The binder covered a largely helical surface on a SufE family protein from Candidatus Karelsulcia muelleri, made up of the C-terminal helix and a neighbouring helix and loop. All structures and outcomes described here were computed, and none was measured.

Target sequence: MNSHSLIHREKQILHIFSTLKSKKNISKYLIYVGKKINYSPFFLNKNNLLSGCQTKIWLFFFYKKKYLFILSYSDSIIIRALTFFLTKIYSNNLPLNIINYSSVLLKNKILKSFFSNQKNNALQIIINRIRYQAVKSLI

Starting binder, a 66-residue miniprotein: MSKEEKIEKFLKDRGLTERQKYIVKAFKKSGGEDGLLEALIFILRYLYKKGKEDKMKELVKFVLSD

In silico complex, binder last:
Amino acid sequence: MNSHSLIHREKQILHIFSTLKSKKNISKYLIYVGKKINYSPFFLNKNNLLSGCQTKIWLFFFYKKKYLFILSYSDSIIIRALTFFLTKIYSNNLPLNIINYSSVLLKNKILKSFFSNQKNNALQIIINRIRYQAVKSLI
Amino acid sequence: MSKEEKIEKFLKDRGLTERQKYIVKAFKKSGGEDGLLEALIFILRYLYKKGKEDKMKELVKFVLSD
């Protein structure tokens, strides 16, 4: 079941954060991850830029054999890393499985307390944009 | 027609419960366009659990088409 792959991927990512033991270590890890993320100029155009965020966030969607694939970038190092982890959860999945999935990442007590309202809002906008793309693909 | 109005018409025309109509109104009040997306996904999940994929596609076409 493809919905099991979404929960499995999210559990793996949450496990990584749990091994970091502190908010300070989580921040250091996100900065480390974000600095290593490369981008393609093809994806960094106006059409892929999310609206409603102060931070610039790009999402690029494409389909292979009904599977939705997601590439991402951001000009904020921490948001870049968080967006990358969201894409690792959702990408390469059937749209129906994305629609039926309820993410627990933003509800995790440690991560929620770590992030400002601005960062939590940006993550929700990213998740909603991914979910909207999956809904559109049903037609 | 607004997306909320399209969702309500879809529910009314297909005979879905009054409870589902209340859920759509509550999401609209709480979140604007994001609340409407949440309401749409909530209904889509309900239809999926009932095995009604044809109705899911009808709803999406009705709400998202111009």

In the starting model, helices 3 and 4 of the binder lay against this surface, which offered nonpolar side chains (target L96, V135, L138 and I139) alongside polar and charged ones (target N128 and R131). Each variant was made from, and compared with, the best design up to that point, called the parent. Mutations always refer to the binder.

The first variant was Y48→E + V60→I. In the parent, Y48 of helix 3 rested on target L96, and V60 of helix 4 on target V135, L138 and I139. The predicted hold on the target was much looser, and no reliable binding mode emerged. A charge beside leucine or extra bulk in a nonpolar patch could have been responsible, but the two were not separated.

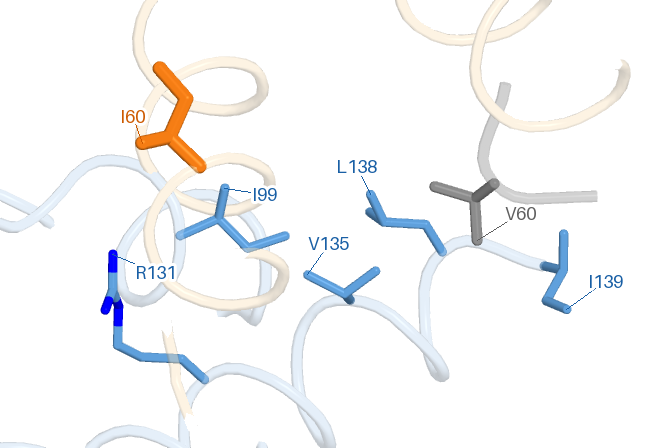
V60→I superposed on the parent's pose near target V135, L138 and I139, with the old side chain in gray, the new one in orange and target residues in blue. The close-ups each come from a single predicted structure, whose polar contacts are dashed; the text counts only contacts that most of the models share.

L37→F replaced a helix 3 leucine that lay against target N128 and Y132. With this mutation, binding was predicted to be far poorer, and the binder could not be placed with confidence. The rigid aromatic ring may have been too large for the space that leucine filled.

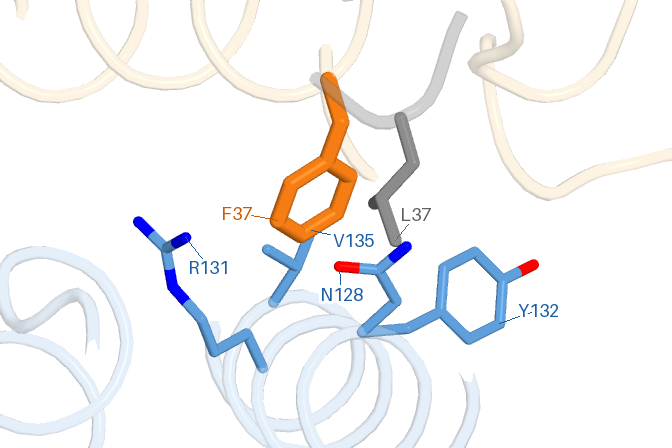
L37→F with target N128, R131, Y132 and V135.

In E38→Q + K61→F, the original glutamate of helix 3 had formed a salt bridge with target R131, and the lysine of helix 4 had leaned on target I139. The computed outcome was strongly negative for binding, leaving no trustworthy model of the complex. Glutamine cannot supply the charge for a salt bridge, a plausible cause, although the phenylalanine may also have contributed.

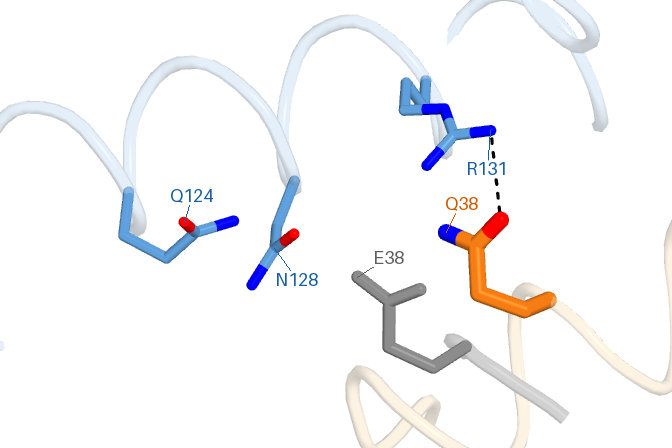
E38→Q with target Q124, N128 and R131.

Y48→N exchanged the tyrosine on target L96 for a small, neutral amide. This variant was expected to bind more tightly, and it became the parent. N48 still touched target L96, so the contacts alone did not explain the gain. The shorter side chain may have fitted more easily at this edge of the interface.

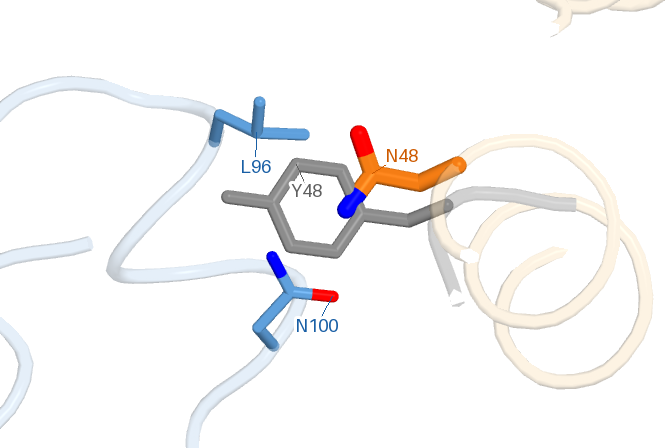
Y48→N with target L96 and N100.

E38→L + N48→Q altered both the partner of target R131 and the new asparagine on target L96. Binding was expected to fall sharply relative to the parent, and the prediction settled on no dependable arrangement. Removal of the negative charge was again a likely factor, which left the effect of the longer amide at position 48 unresolved.

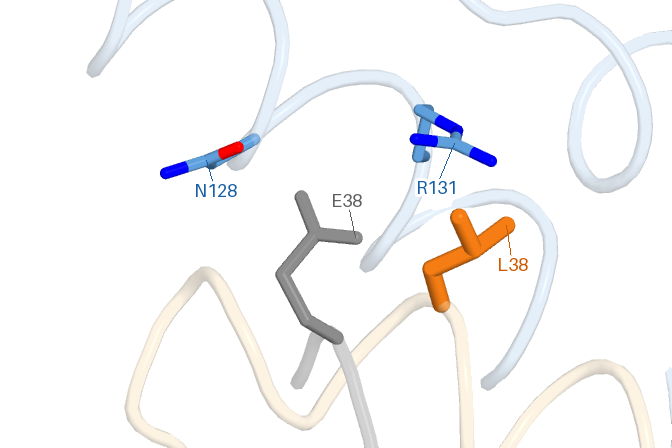
E38→L with target N128 and R131.

R14→H changed a helix 1 residue that had no consistent contact with the target. Its modelled binding was judged better, and the mutation was carried forward. H14 also stayed clear of the target, but binder L40 now packed against target V135. The benefit was presumably indirect, perhaps from a small shift in the helical bundle or from less positive charge near a lysine-rich target.

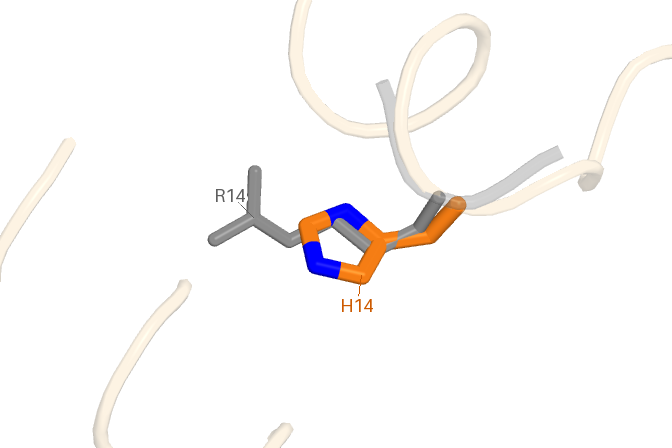
R14→H, with no target residue near enough to be shown.

I23→V + S30→H involved helix 2, where neither original residue regularly touched the target. The predicted hold was tighter, and both mutations were retained in the new parent. Neither new side chain reached the target, but binder L37 gained contact with target R131 while L40 drew back from target V135. This suggested a subtle reseating of helix 3, which could not be assigned to either mutation alone.

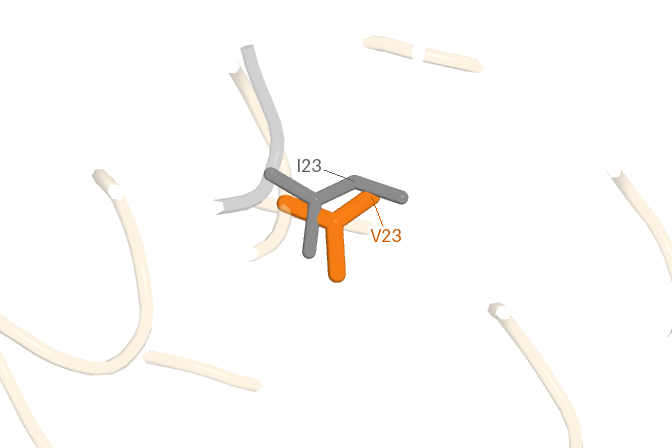
I23→V, with no target residue close enough to appear.

S65→V replaced a loop serine near the binder's C-terminus that had no stable partner on the target. Binding was predicted to be comparable, and the parent was kept. The valine only grazed target I139, probably burying too little surface to matter.

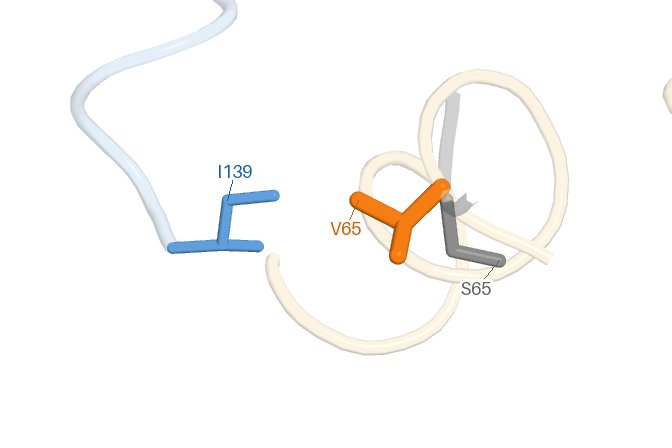
S65→V with target I139.

E38→L was then made alone, replacing the glutamate paired with target R131. The computed effect on binding was heavily unfavorable. L38 found no lasting contact, and the losses spread: binder L37 left target R131, I41 left target V135, and R45 lost its hydrogen bond to the backbone of target I99. The salt bridge therefore appeared to help position helix 3, consistent with both earlier variants that lacked it.

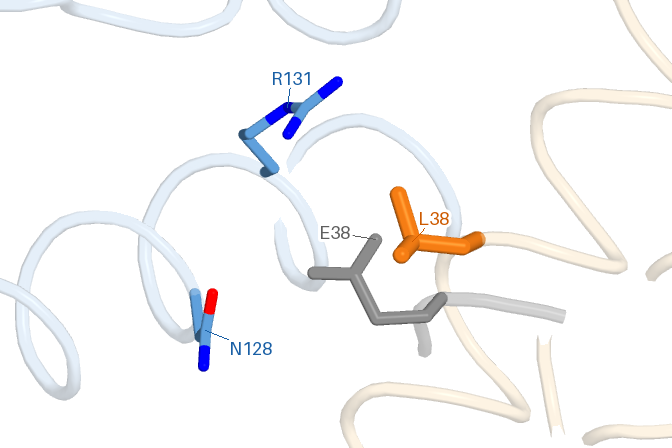
The single mutation E38→L with target N128 and R131.

L37→K placed a positive charge where leucine had packed against target N128, R131 and Y132. The variant was expected to bind much more weakly, and no convincing complex was obtained. Lysine would have brought a like charge close to target R131. Together with the phenylalanine result, this suggested a site suited to a nonpolar side chain of moderate size.

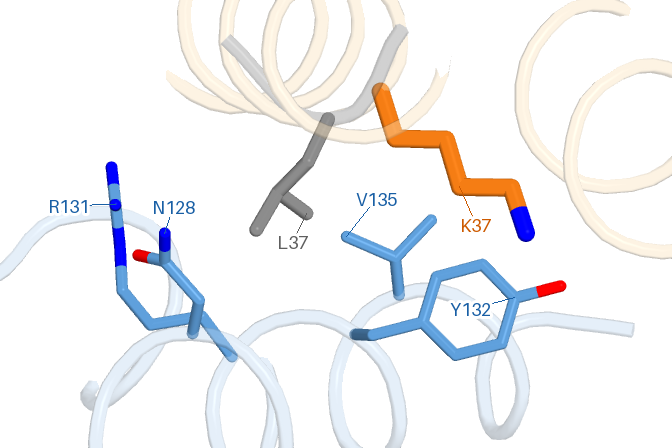
L37→K overlaid on the parent's pose, with target N128, R131, Y132 and V135.

K61→V shortened the side chain that lay on target I139. Binding was expected to decrease relative to the parent. Valine kept that contact, so the reason was not evident from the interface. Its branched side chain suits a helix less well than lysine does, and it could not have offered a positive charge to the target's nearby C-terminus.

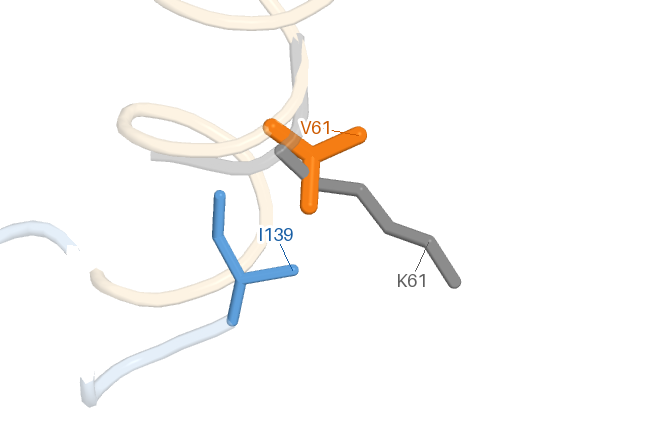
K61→V with target I139.

I41→F + K61→E changed the helix 3 isoleucine resting on target R131 and V135, along with the lysine on target I139. Modelled binding was judged far worse. F41 kept the isoleucine's partners and added target Y132, and E61 still touched target I139. However, binder L37 lost target R131, L44 lost target L138, and R45 lost its bond to the backbone of target I99. The ring may have wedged helix 3 out of place, though the charge reversal could have shared the blame.

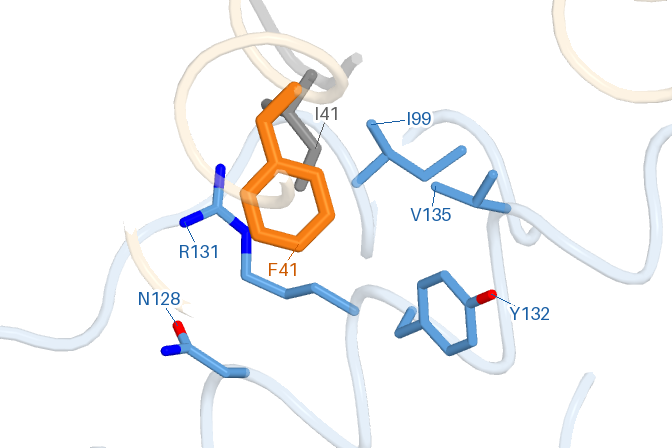
I41→F with target I99, R131, Y132 and V135.

L40→T + I41→V reduced adjacent side chains, of which L40 had only brushed target V135 and I41 had sat against target R131 and V135. The predicted hold was considerably looser. T40 remained marginal, V41 moved to target I99, and binder L64 gained contact with target K136. Binder L37 parted from target R131, and R45 no longer bonded to the backbone of target I99 or Y101. The smaller pair probably let helix 3 settle differently.

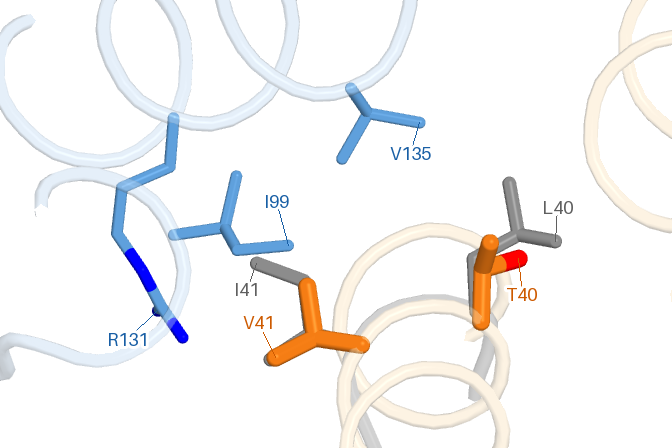
L40→T + I41→V with target I99, R131 and V135.

E4→K + Y46→R altered positions in helices 1 and 3, neither of which had maintained contact with the target. Binding was predicted to be much poorer. The new residues also stayed off the target, while binder L64 gained target K136 and R45 lost its hydrogen bond to the backbone of target Y101. These small shifts hardly explained so large a drop. Both mutations made the binder more positive, which may have been unwelcome against a basic target.

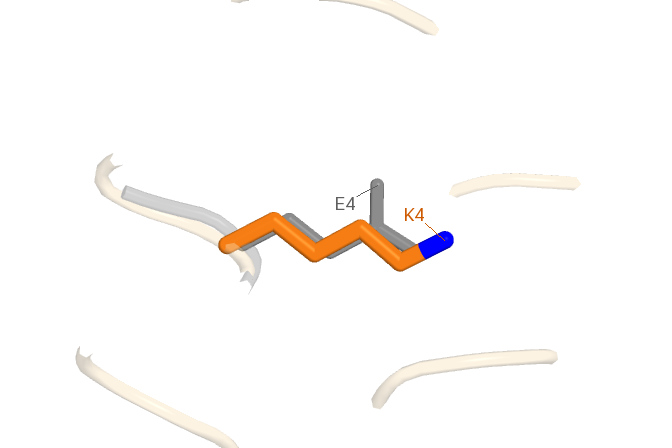
E4→K, with no target residue within drawing distance.

I41→A removed most of the side chain that had contacted target R131 and V135. The computed outcome was negative for binding. A41 touched target I99 instead, binder L44 moved from target V135 to I99, and binder E33 reached target N128. R45 traded its bonds to the backbone of target I99 and Y101 for one to target N100. Isoleucine thus seemed to set the seating of helix 3, although the loss was milder than with L40→T + I41→V, so size at position 41 alone did not account for both results.

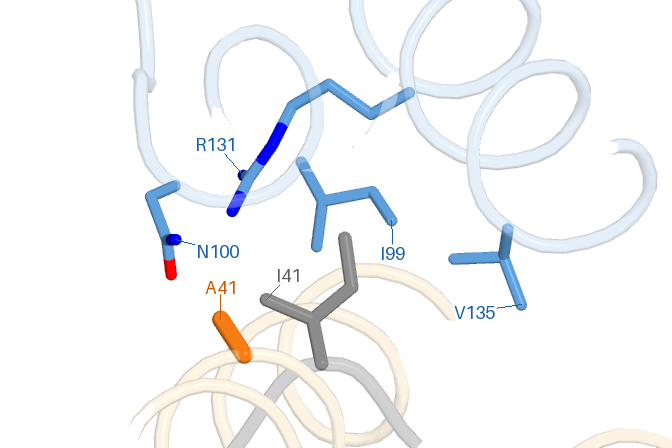
I41→A with target I99, N100, R131 and V135.

M56→F changed a helix 4 methionine that had only skimmed target L96 and L138. The variant was expected to bind far more weakly. F56 packed against both leucines, binder E33 and L36 met target Y132, and L44 met target I99. Yet the salt bridge from E38 to target R131 disappeared, as did the hydrogen bond from D34 to target N128 and the packing of I41 on target V135. The ring apparently gained local contact by tilting the binder away from more valuable interactions.

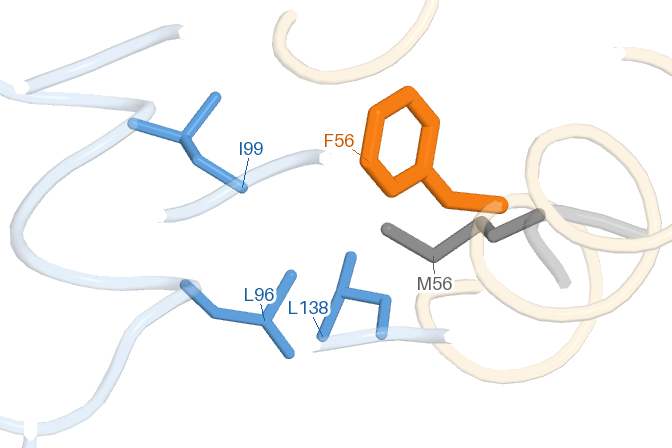
M56→F with target L96, I99 and L138.

In L37→R + R45→H, the leucine had lain against target N128, R131 and Y132. The original arginine had hydrogen-bonded to the backbone of target I99 and Y101 and touched target N100, despite the like charge of target R131 nearby. Binding was expected to decrease steeply, and the binder's position was left uncertain. Arginine at position 37 probably shared the drawbacks of lysine, and histidine may have been too short to reach the target backbone, but neither mutation was tested alone.

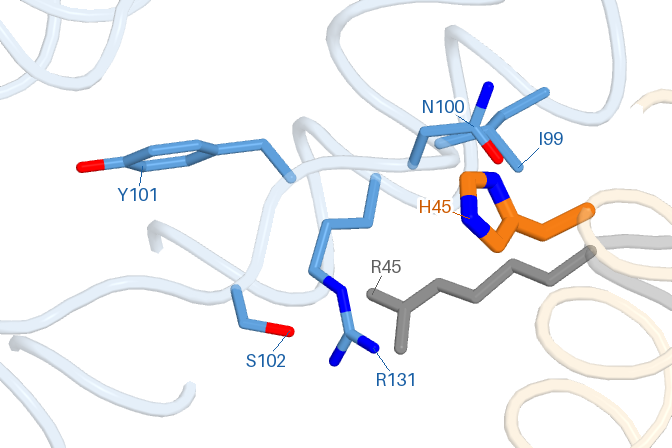
R45→H superposed on the parent's pose, with target I99, N100, Y101, S102 and R131.

The best design overall carried R14→H + I23→V + S30→H + Y48→N. It was predicted to bind far better than the starting design, with a confidently modelled interface, although position 48 was the only mutated site that touched the target.

Final binder: MSKEEKIEKFLKDHGLTERQKYVVKAFKKHGGEDGLLEALIFILRYLNKKGKEDKMKELVKFVLSD

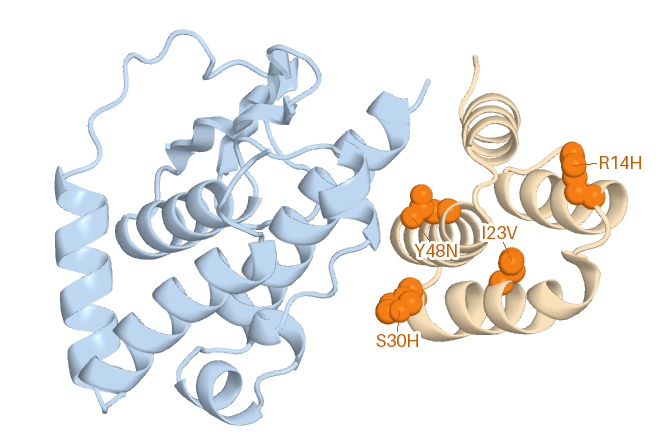
The final complex, with the target in pale blue, the binder in pale orange and side chains that differ from the start as orange spheres.

For this target, the predictions favored an aliphatic interface bordered by well-placed polar groups. Binder L37 lay against target N128, R131 and Y132, and I41 against target R131 and V135, and no replacement tried at either position was favored. Binder L44, V60 and L64 completed the packing along the target's C-terminal helix, though none was varied alone. A negative charge at position 38, facing target R131, was strongly preferred. The favored model also had binder D34 hydrogen-bonded to target N128 and the long R45 side chain reaching the backbone of target I99 and Y101. At the edges, asparagine was preferred to tyrosine at position 48, and lysine to valine at position 61. The predictions argued against aromatic bulk at positions 37 and 56, positive charge at 37, truncation at 41 and, more tentatively, added positive charge elsewhere. New contacts were not favored when they came at the expense of the salt bridge or the backbone hydrogen bonds.